# Fitting an antibody Fv to an acidic patch on an ArsR-type domain

A row of carboxylates is an awkward thing to bind. Each is well solvated, and a binder that displaces the water has to supply charges or hydrogen bonds in return. The site on this target, an HTH arsR-type domain-containing protein from Actinomycetes, adds a complication: its acidic N-terminal stretch lies beside a helix end that presents an alanine, an arginine and backbone polar groups. Nothing here is measured, since the structures are models and every verdict on binding comes from a computed assessment of the interface.

Target: MLPEPEVDEIELPAVLFALSDPFRLAIVSALRDGGERPSGELAGDTPKSTHSHHLRTLREAGVTRTRQVGTRCMISLRADALHARFPGLLDAVLTATPVTA

Starting Fv: VH: EVQLQESGPSLVKPSQTLSLTCSVTGDSVTSRRWSWIRKFPGNKLEYMGYIDRKGNAYYHPSLKSRISITRDTSKNQYYLQLNSVTTEDTATYYCASPDGDVWGAGTTVTVSS VL: DIVLTQSPATLSVTPGDSVSLSCRASQSVGNRLHWYQQKSHESPRLLIKYATARESGIPSRFSGSGSGTDFTLSINSVETEDFGMYFCQQRSSKLATFGGGTKLEIK

Here is the predicted structure of the unmutated complex.
């Protein structure tokens, strides 16, 4: 299982750092409607090693969850955890983030 | 479904060591932080300590000289050892996740001569 | 140690009444304050996490409010199954602490 913090271990500075990058914001925005998406669909034109680093940063901050299905990693937001820890934060970030096609 | 079950003696004599086992089913003992909590007569709860995912244990300062929390990953169990017990250690002992979403049924331990 | 003071110690009510239980922390815990119910011969049951977030499966008549040092658990229209002990717990420090509890009993 890939490491992610328990809900109680999620800290605001780590979350803010994870969200302070335009590529990581694009990943979060792509996940805004809920559900899971394969990690490859979230990459866009980003090089594979850079994309893996972005996913790790989001996961270790507690922003995303990774579920392994065979050789695929399915990525989703930990929206309930973020809403519980920081009410309103995810909504504000998504409101401020342009929706990309 | 994750389930926790405490086991151990119901009676321990003063000055002896209290040893309890928590059996974890439906999850791995290494996947979460796992806690020991006790409830005294008079309905007071005390958070005793936890063992983290790496196997490091953290204890309430009032117990640190007498308490040990360990685990056995092959049996999927974690343990409480409380040394030099007194009648003040009479309580119902619970194993629990630190987020409080999963609890064992509890085991009542009486410390009496 | 962060001390949590719960009041009242006992609250006697008739089913259908709405009630509020108080938990006061000796120093700020942010929103890392949780509420548990414990009925006779049962294990504690998580009701509210992080001051305001209802745990899955908890009836909507339970709600939490507050932040920092002052927290409230509200029960709108108490039902007969709600009688028992209520504890607050903080987890802002490395080790959690519990309040002394409020007993909710039938009048």
């Amino acid at each position: 299982m890939l490491p992610e913090p328990e809900v109680d271990e999620i800290e605001l500075p780590a979350v803010l750092f994870a969200l302070s990058d335009p590529f990581r914001l694009a990943i979060v925005s792509a996940l805004r409607d809920g559900g899971e998406r394969p990690s490859g669909e979230l990459a866009g034109d980003t090089p594979k090693s850079t994309h893996s680093h972005h996913l790790r940063t989001l996961r270790e901050a507690g922003v995303t969850r990774t579920r392994q299905v065979g050789t695929r990693c399915m990525i989703s937001l930990r929206a309930d955890a973020l809403h519980a820890r920081f009410p309103g934060l995810l909504d504000a970030v998504l409101t401020a983030t342009p929706v990309t096609a | 479904e994750v389930q926790l079950q405490e086991s151990g003696p119901s009676l321990v004599k003063p000055s002896q060591t209290l040893s309890l086992t928590c059996s974890v089913t439906g999850d791995s003992v290494t996947s979460r932080r796992w806690s020991w909590i006790r409830k005294f007569p008079g309905n007071k709860l005390e958070y005793m300590g936890y063992i983290d995912r790496k196997g490091n244990a953290y204890y309430h300062p009032s117990l640190k000289s007498r308490i040990s929390i360990t685990r056995d990953t092959s049996k999927n169990q974690y343990y409480l050892q409380l040394n030099s017990v007194t009648t003040e250690d009479t309580a119902t002992y619970y194993c629990a996740s630190p987020d409080g979403d999963v609890w064992g049924a509890g085991t009542t331990v009486t410390v009496s001569s | 140690d962060i001390v949590l003071t719960q009041s009242p110690a006992t609250l006697s009510v008739t089913p259908g009444d709405s009630v509020s239980l108080s938990c006061r922390a000796s120093q700020s815990v942010g929103n890392r304050l949780h509420w548990y119910q414990q009925k006779s011969h049962e294990s504690p049951r998580l009701l509210i996490k992080y001051a305001t977030a209802r745990e899955s499966g908890i009836p909507s008549r339970f709600s939490g409010s507050g932040s920092g040092t002052d927290f409230t658990l509200s029960i709108n229209s108490v039902e007969t199954e709600d009688f028992g002990m209520y504890f607050c717990q903080q987890r802002s420090s490395k080790l959690a602490t519990f309040g002394g509890g409020t007993k909710l009993e039938i009048k």

Binder residues carry H: for the heavy chain or L: for the light chain, and target residues have no prefix. Numbering is sequential along each chain and follows no antibody scheme.

In the starting model, H:R32, H:R33 and H:R53 form salt bridges along E6, D8 and E9, while H:D99 sits near the like charge of E6. L:R91 pairs with D8, L:R32 and L:Y50 span the acidic stretch and the helix end, and L:N31 hydrogen-bonds at A84 and R85. Each mutant is built on and compared with the template, the best design up to that point.

## 1. L:R32->E

This charge reversal in CDR-L1 is predicted to be strongly deleterious. The arginine forms a salt bridge with E11, hydrogen-bonds to the backbone of D8 and I10, and lies against R85 despite their shared charge. The mutant cannot be placed reliably on the target. Glutamate might suit R85, but it probably repels E11, and it cannot donate hydrogen bonds to backbone carbonyls.

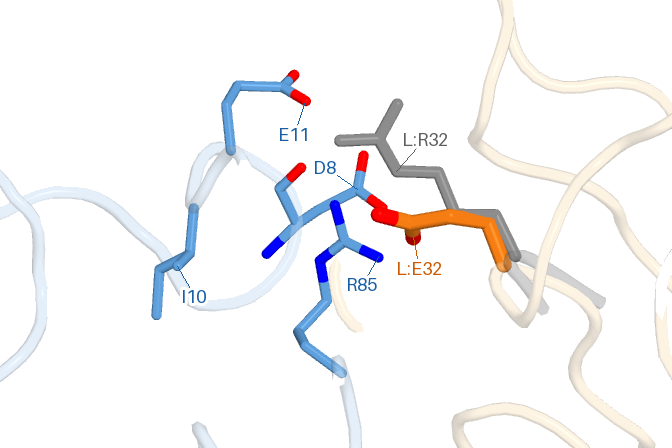
L:R32->E overlaid on the template's pose near D8, I10, E11 and R85, with the old side chain gray, the new one orange and target residues blue. Each close-up shows one of several predicted models, with close polar atoms joined by dashes; a bond that most other predictions lack is treated as absent in the text.

## 2. H:D99->S, L:N31->L and L:L95->T

Together these swaps rank worse, and the pose becomes uncertain. Serine in CDR-H3 removes a negative charge near E6, while L:L95 in CDR-L3 has no lasting target contact to lose. Leucine in CDR-L1 removes the amide that hydrogen-bonds to the backbone of A84 and R85 and to the R85 side chain. That loss is the natural suspect, though this mutant cannot separate the effects.

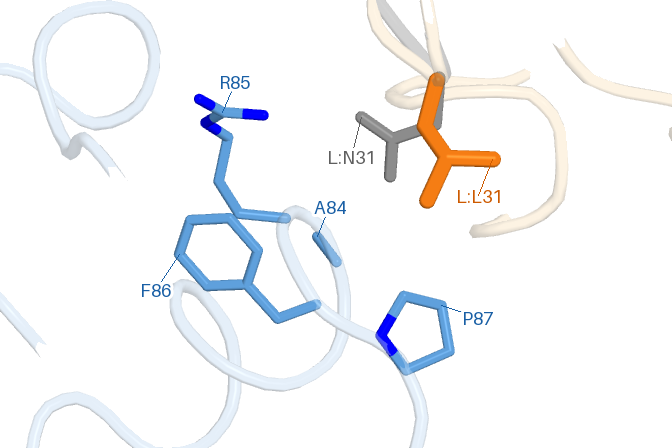
L:N31->L overlaid on the template's pose beside A84, R85, F86 and P87.

## 3. L:N31->D

Aspartate ranks far worse, with no dependable pose. It keeps the shape of asparagine and offers R85 an opposite charge, but replaces the amide NH2 with an oxygen. The likely problem is that the backbone carbonyls at this helix end need a donor, which a carboxylate cannot provide.

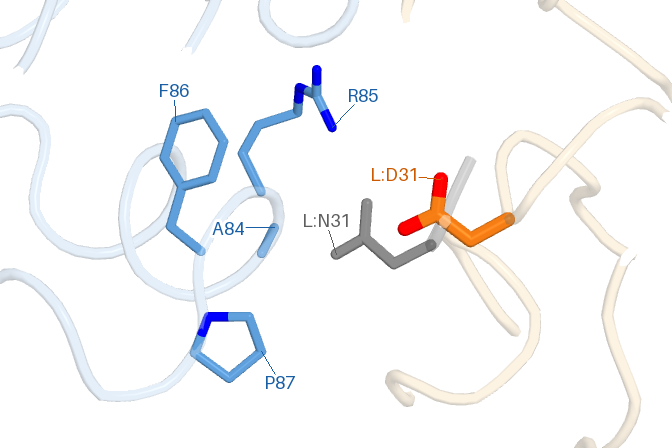
L:N31->D with A84, R85, F86 and P87.

## 4. L:N31->L

On its own, leucine is predicted to be highly deleterious, and again the binding mode is unresolved. It is close to asparagine in size but cannot replace its hydrogen bonds at A84 and R85. This swap is therefore enough to account for a loss in mutant 2. The milder drop there suggests some offset from the other swaps, although uncertain poses make that weak evidence.

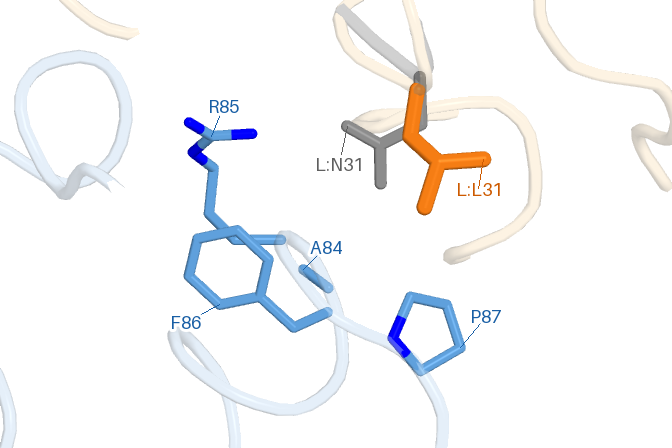
L:N31->L as a single swap, overlaid on the template's pose next to A84, R85, F86 and P87.

## 5. L:A53->T

This CDR-L2 swap is predicted to be beneficial and enters the template. Threonine, like the alanine before it, only grazes A84. Elsewhere, H:R32 comes to rest against E6 and H:R33 loses its salt bridge with D8. A small shift in the pose may be involved, but the contacts do not clearly explain the gain.

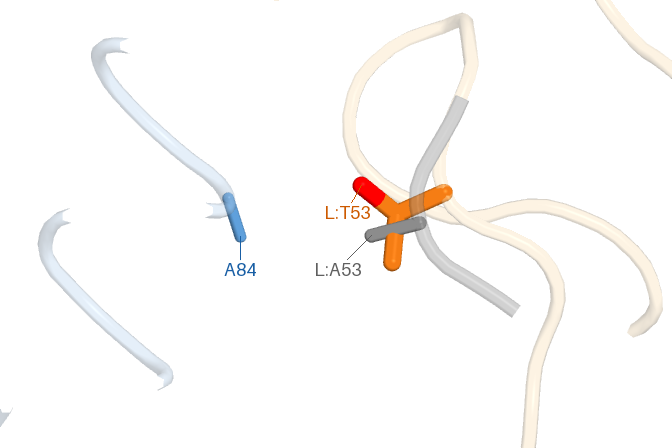
L:A53->T beside A84.

## 6. L:R32->N

Asparagine ranks much worse than the template, and the model no longer settles on a pose. This time no negative charge is introduced, so repulsion cannot be the whole story at this position. A short, neutral amide presumably lacks both the charge to pair with E11 and the reach to contact the D8 backbone and R85.

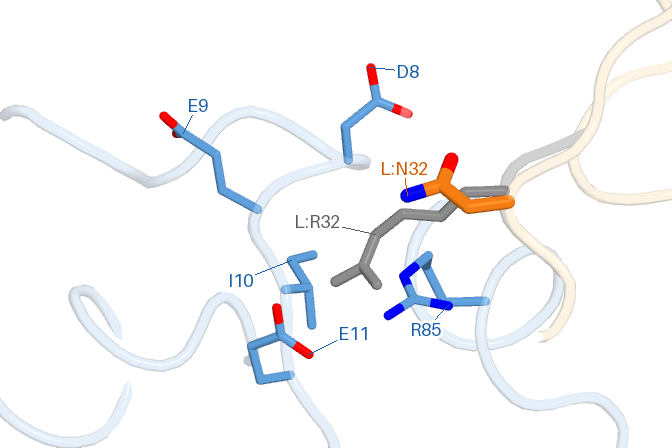
L:R32->N overlaid on the template's pose near D8, E9, I10, E11 and R85.

## 7. H:R53->K, H:Y58->F and L:R32->K

The combination ranks better, and all three swaps are carried forward. In CDR-H2, H:K53 gives up the arginine's salt bridges with E6 and E9, instead hydrogen-bonding to the E4 backbone and lying along E6. Neither tyrosine nor phenylalanine at H:58 holds a contact with the target.

L:K32 keeps the E11 salt bridge, the D8 backbone hydrogen bond and the contact with R85, but drops the bond to I10. Meanwhile H:R33 recovers its salt bridge with D8, and L:T53 closes in on A84. This mutant alone cannot say which swap produces the gain.

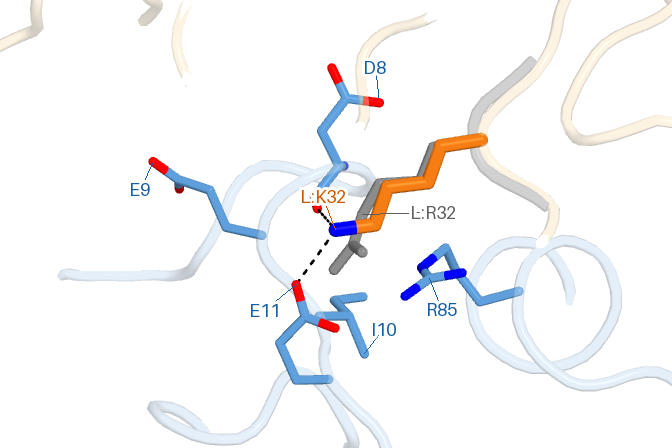
L:R32->K with D8, E9, I10, E11 and R85.

## 8. L:K32->R

Restoring arginine is predicted to be deleterious, so lysine stays. The hydrogen bond to the I10 backbone returns, but L:T53 loses its close fit with A84. The reversion isolates lysine as the preferred residue in this background. Its smaller charged group may fit more easily between E11 and R85, which could matter more than an extra hydrogen bond.

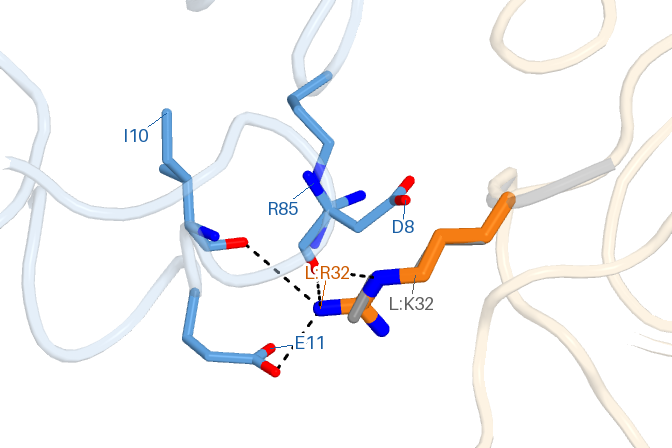
L:K32->R with D8, I10, E11 and R85.

## 9. H:S31->G, L:N31->S and L:R91->N

This mutant ranks far worse and has no trustworthy pose. H:S31 in CDR-H1 makes no persistent contact, but both light-chain positions do. Serine may be too short to replace the hydrogen bonds of L:N31, which in this template also rests against R85. Asparagine in CDR-L3 cannot reproduce the salt bridge between L:R91 and D8. Either loss could be costly, and the blame cannot be divided.

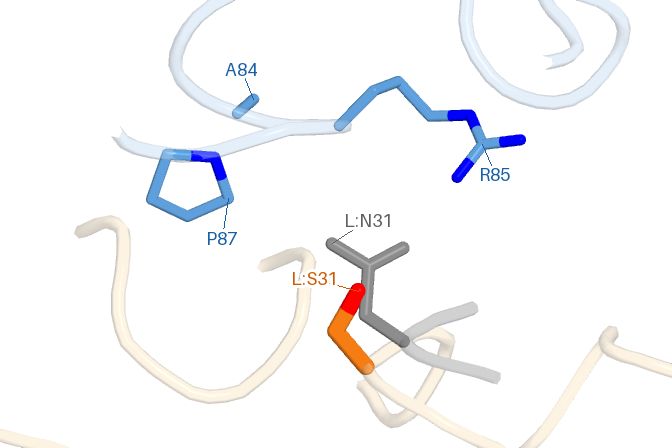
L:N31->S near A84, R85 and P87.

## 10. H:R32->Y, H:D99->V and L:H34->N

The predicted effect of these swaps is severely deleterious, with the Fv's position left undetermined. Tyrosine removes the charge that pairs H:R32 with E6. Valine removes the like charge near E6 but puts a branched hydrophobe in polar surroundings, and L:H34 in CDR-L1 had only a marginal contact with D8. The lost salt bridge is a plausible cause, though it is not tested alone.

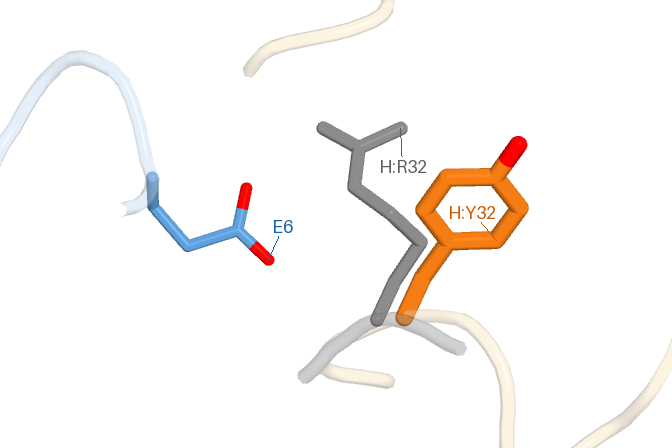
H:R32->Y overlaid on the template's pose beside E6.

## 11. H:S31->M

Methionine ranks worse. Where serine has no stable contact, the longer side chain reaches M1 at the very start of the target. Chain ends are often mobile, so this new hydrophobic contact may offer little in return for exposing a nonpolar group at the edge of the interface.

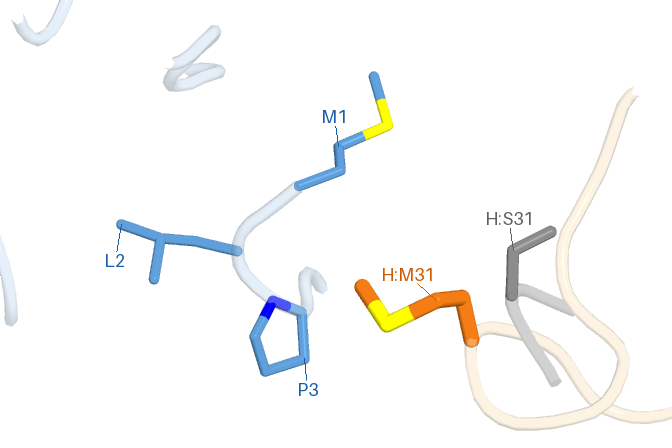
H:S31->M with M1, L2 and P3.

## 12. L:N31->E

Glutamate is predicted to be strongly deleterious, and no reliable complex emerges. Its extra length might help a carboxylate reach R85, yet it fares poorly just as aspartate does. Both acids lack the donor that asparagine appears to offer the backbone of A84 and R85.

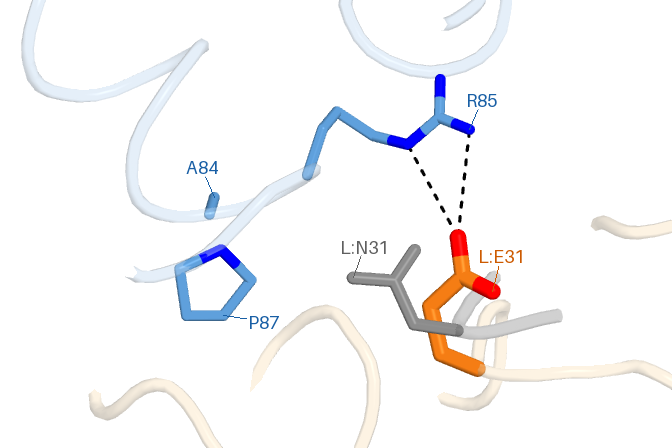
L:N31->E near A84, R85 and P87.

## 13. L:Y50->H

With histidine at this CDR-L2 position, the design ranks worse. The tyrosine ring nestles against V7, A84 and R85, and its hydroxyl hydrogen-bonds to both the side chain and the backbone of D8. Histidine keeps the ring contacts and the side-chain bond but loses the backbone bond, probably because it is shorter.

The neighbours adjust: L:H34 hydrogen-bonds to D8, L:K32 leans on D8, and H:R33 gains contact with E9 while losing its D8 salt bridge. These new contacts do not appear to make up the difference.

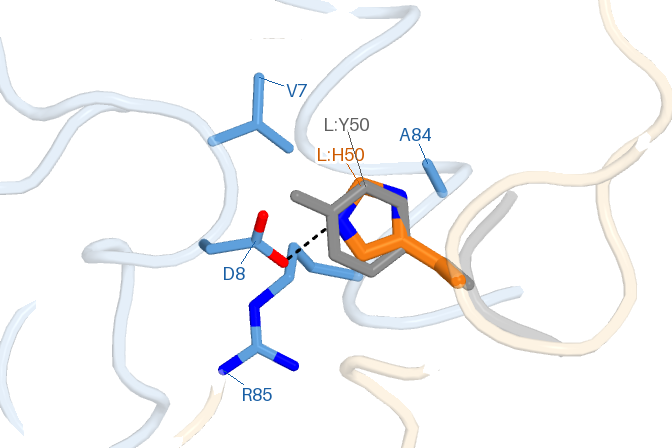
L:Y50->H with V7, D8, A84 and R85.

## 14. L:N31->Y

A large drop in rank follows this swap, and the pose is again uncertain. Tyrosine can donate a hydrogen bond, but its hydroxyl sits at the far end of a bulky ring. Taken with the other replacements, this suggests that the helix end needs a donor at the distance set by asparagine's compact amide.

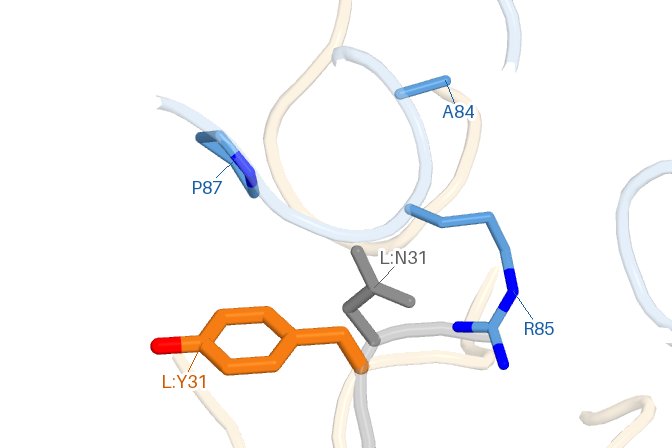
L:N31->Y near A84, R85 and P87.

## 15. H:R33->K

Lysine at this CDR-H1 position is predicted to be neutral, and the template keeps arginine. The D8 salt bridge disappears, while the hydrogen bond to E6 through the binder's backbone and the close contact with E6 both remain. That salt bridge seems dispensable, consistent with its loss in the better-ranked mutant 5.

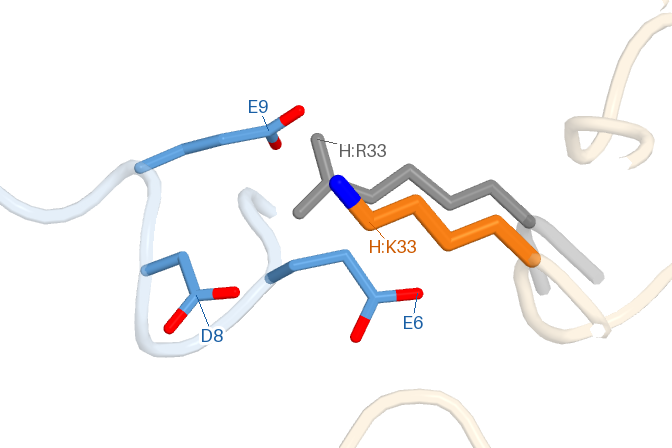
H:R33->K with E6, D8 and E9.

## 16. L:Y50->S

Serine ranks far worse, leaving no convincing pose. It retains a hydroxyl but lacks the ring that covers V7, A84 and R85 and carries that hydroxyl out to D8. The order of tyrosine, then histidine, then serine suggests that both ring packing and reach matter here.

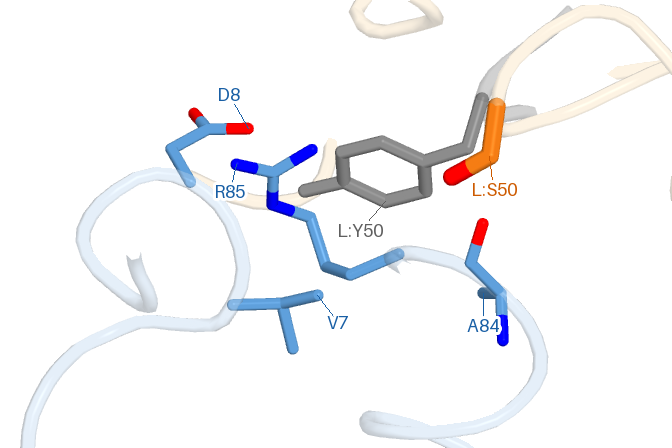
L:Y50->S overlaid on the template's pose near V7, D8, A84 and R85.

## 17. H:A57->T

Threonine in CDR-H2 is predicted to be beneficial and is kept. Neither residue makes a sustained contact with the target, so direct contacts do not explain the result. A β-branched side chain could steady the local backbone, but that is conjecture.

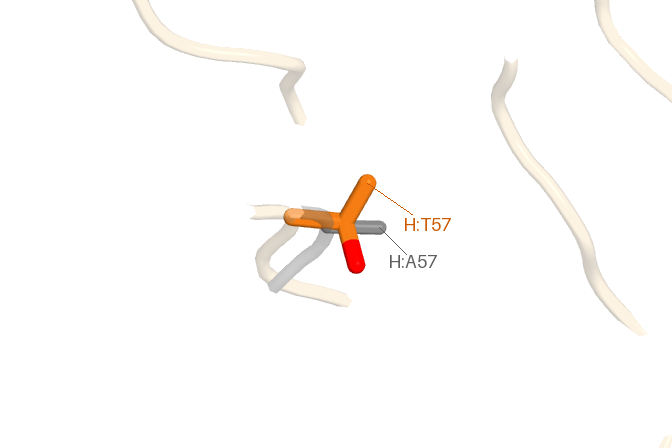
H:A57->T, with no target residue close enough to be drawn.

## The final design

Mutant 17 is the best overall. It carries H:R53->K, H:A57->T, H:Y58->F, L:R32->K and L:A53->T, ranks far better than the start, and has a confidently predicted interface. In this model H:R33 forms salt bridges with both D8 and E9, and H:P98 lies against E6.

Final Fv: VH: EVQLQESGPSLVKPSQTLSLTCSVTGDSVTSRRWSWIRKFPGNKLEYMGYIDKKGNTFYHPSLKSRISITRDTSKNQYYLQLNSVTTEDTATYYCASPDGDVWGAGTTVTVSS VL: DIVLTQSPATLSVTPGDSVSLSCRASQSVGNKLHWYQQKSHESPRLLIKYATTRESGIPSRFSGSGSGTDFTLSINSVETEDFGMYFCQQRSSKLATFGGGTKLEIK

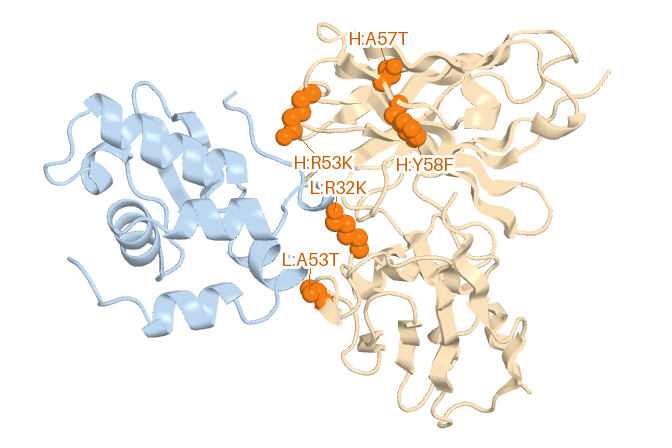
The whole final complex, with the target pale blue, the binder pale orange and side chains that differ from the start shown as orange spheres.

## What this target wants from a binder

The predictions most clearly favor three light-chain features where the acidic stretch meets the helix end. L:31 calls for asparagine's small, neutral amide to hydrogen-bond at A84 and R85. L:32 calls for a long cation that reaches E11 and the D8 backbone, with lysine preferred in the background where the two were compared. L:50 calls for tyrosine, with its ring against V7, A84 and R85 and its hydroxyl at D8.

Along the acidic stretch, the best models keep H:R32 at E6 and L:R91 at D8, although neither is changed in isolation. H:33 accepts arginine or lysine. Threonine is favored at L:53 and H:57 for reasons the contacts leave unclear, while H:K53 and H:F58 are supported only as part of a combination.

The predictions argue against acids at L:31 or L:32, however inviting R85 looks. They also disfavor leucine or tyrosine at L:31, shorter side chains at L:50, a short neutral one at L:32, and a methionine at H:31 reaching for the target's N terminus. Across this site, well-placed donors and charges appear to count for more than added contacts.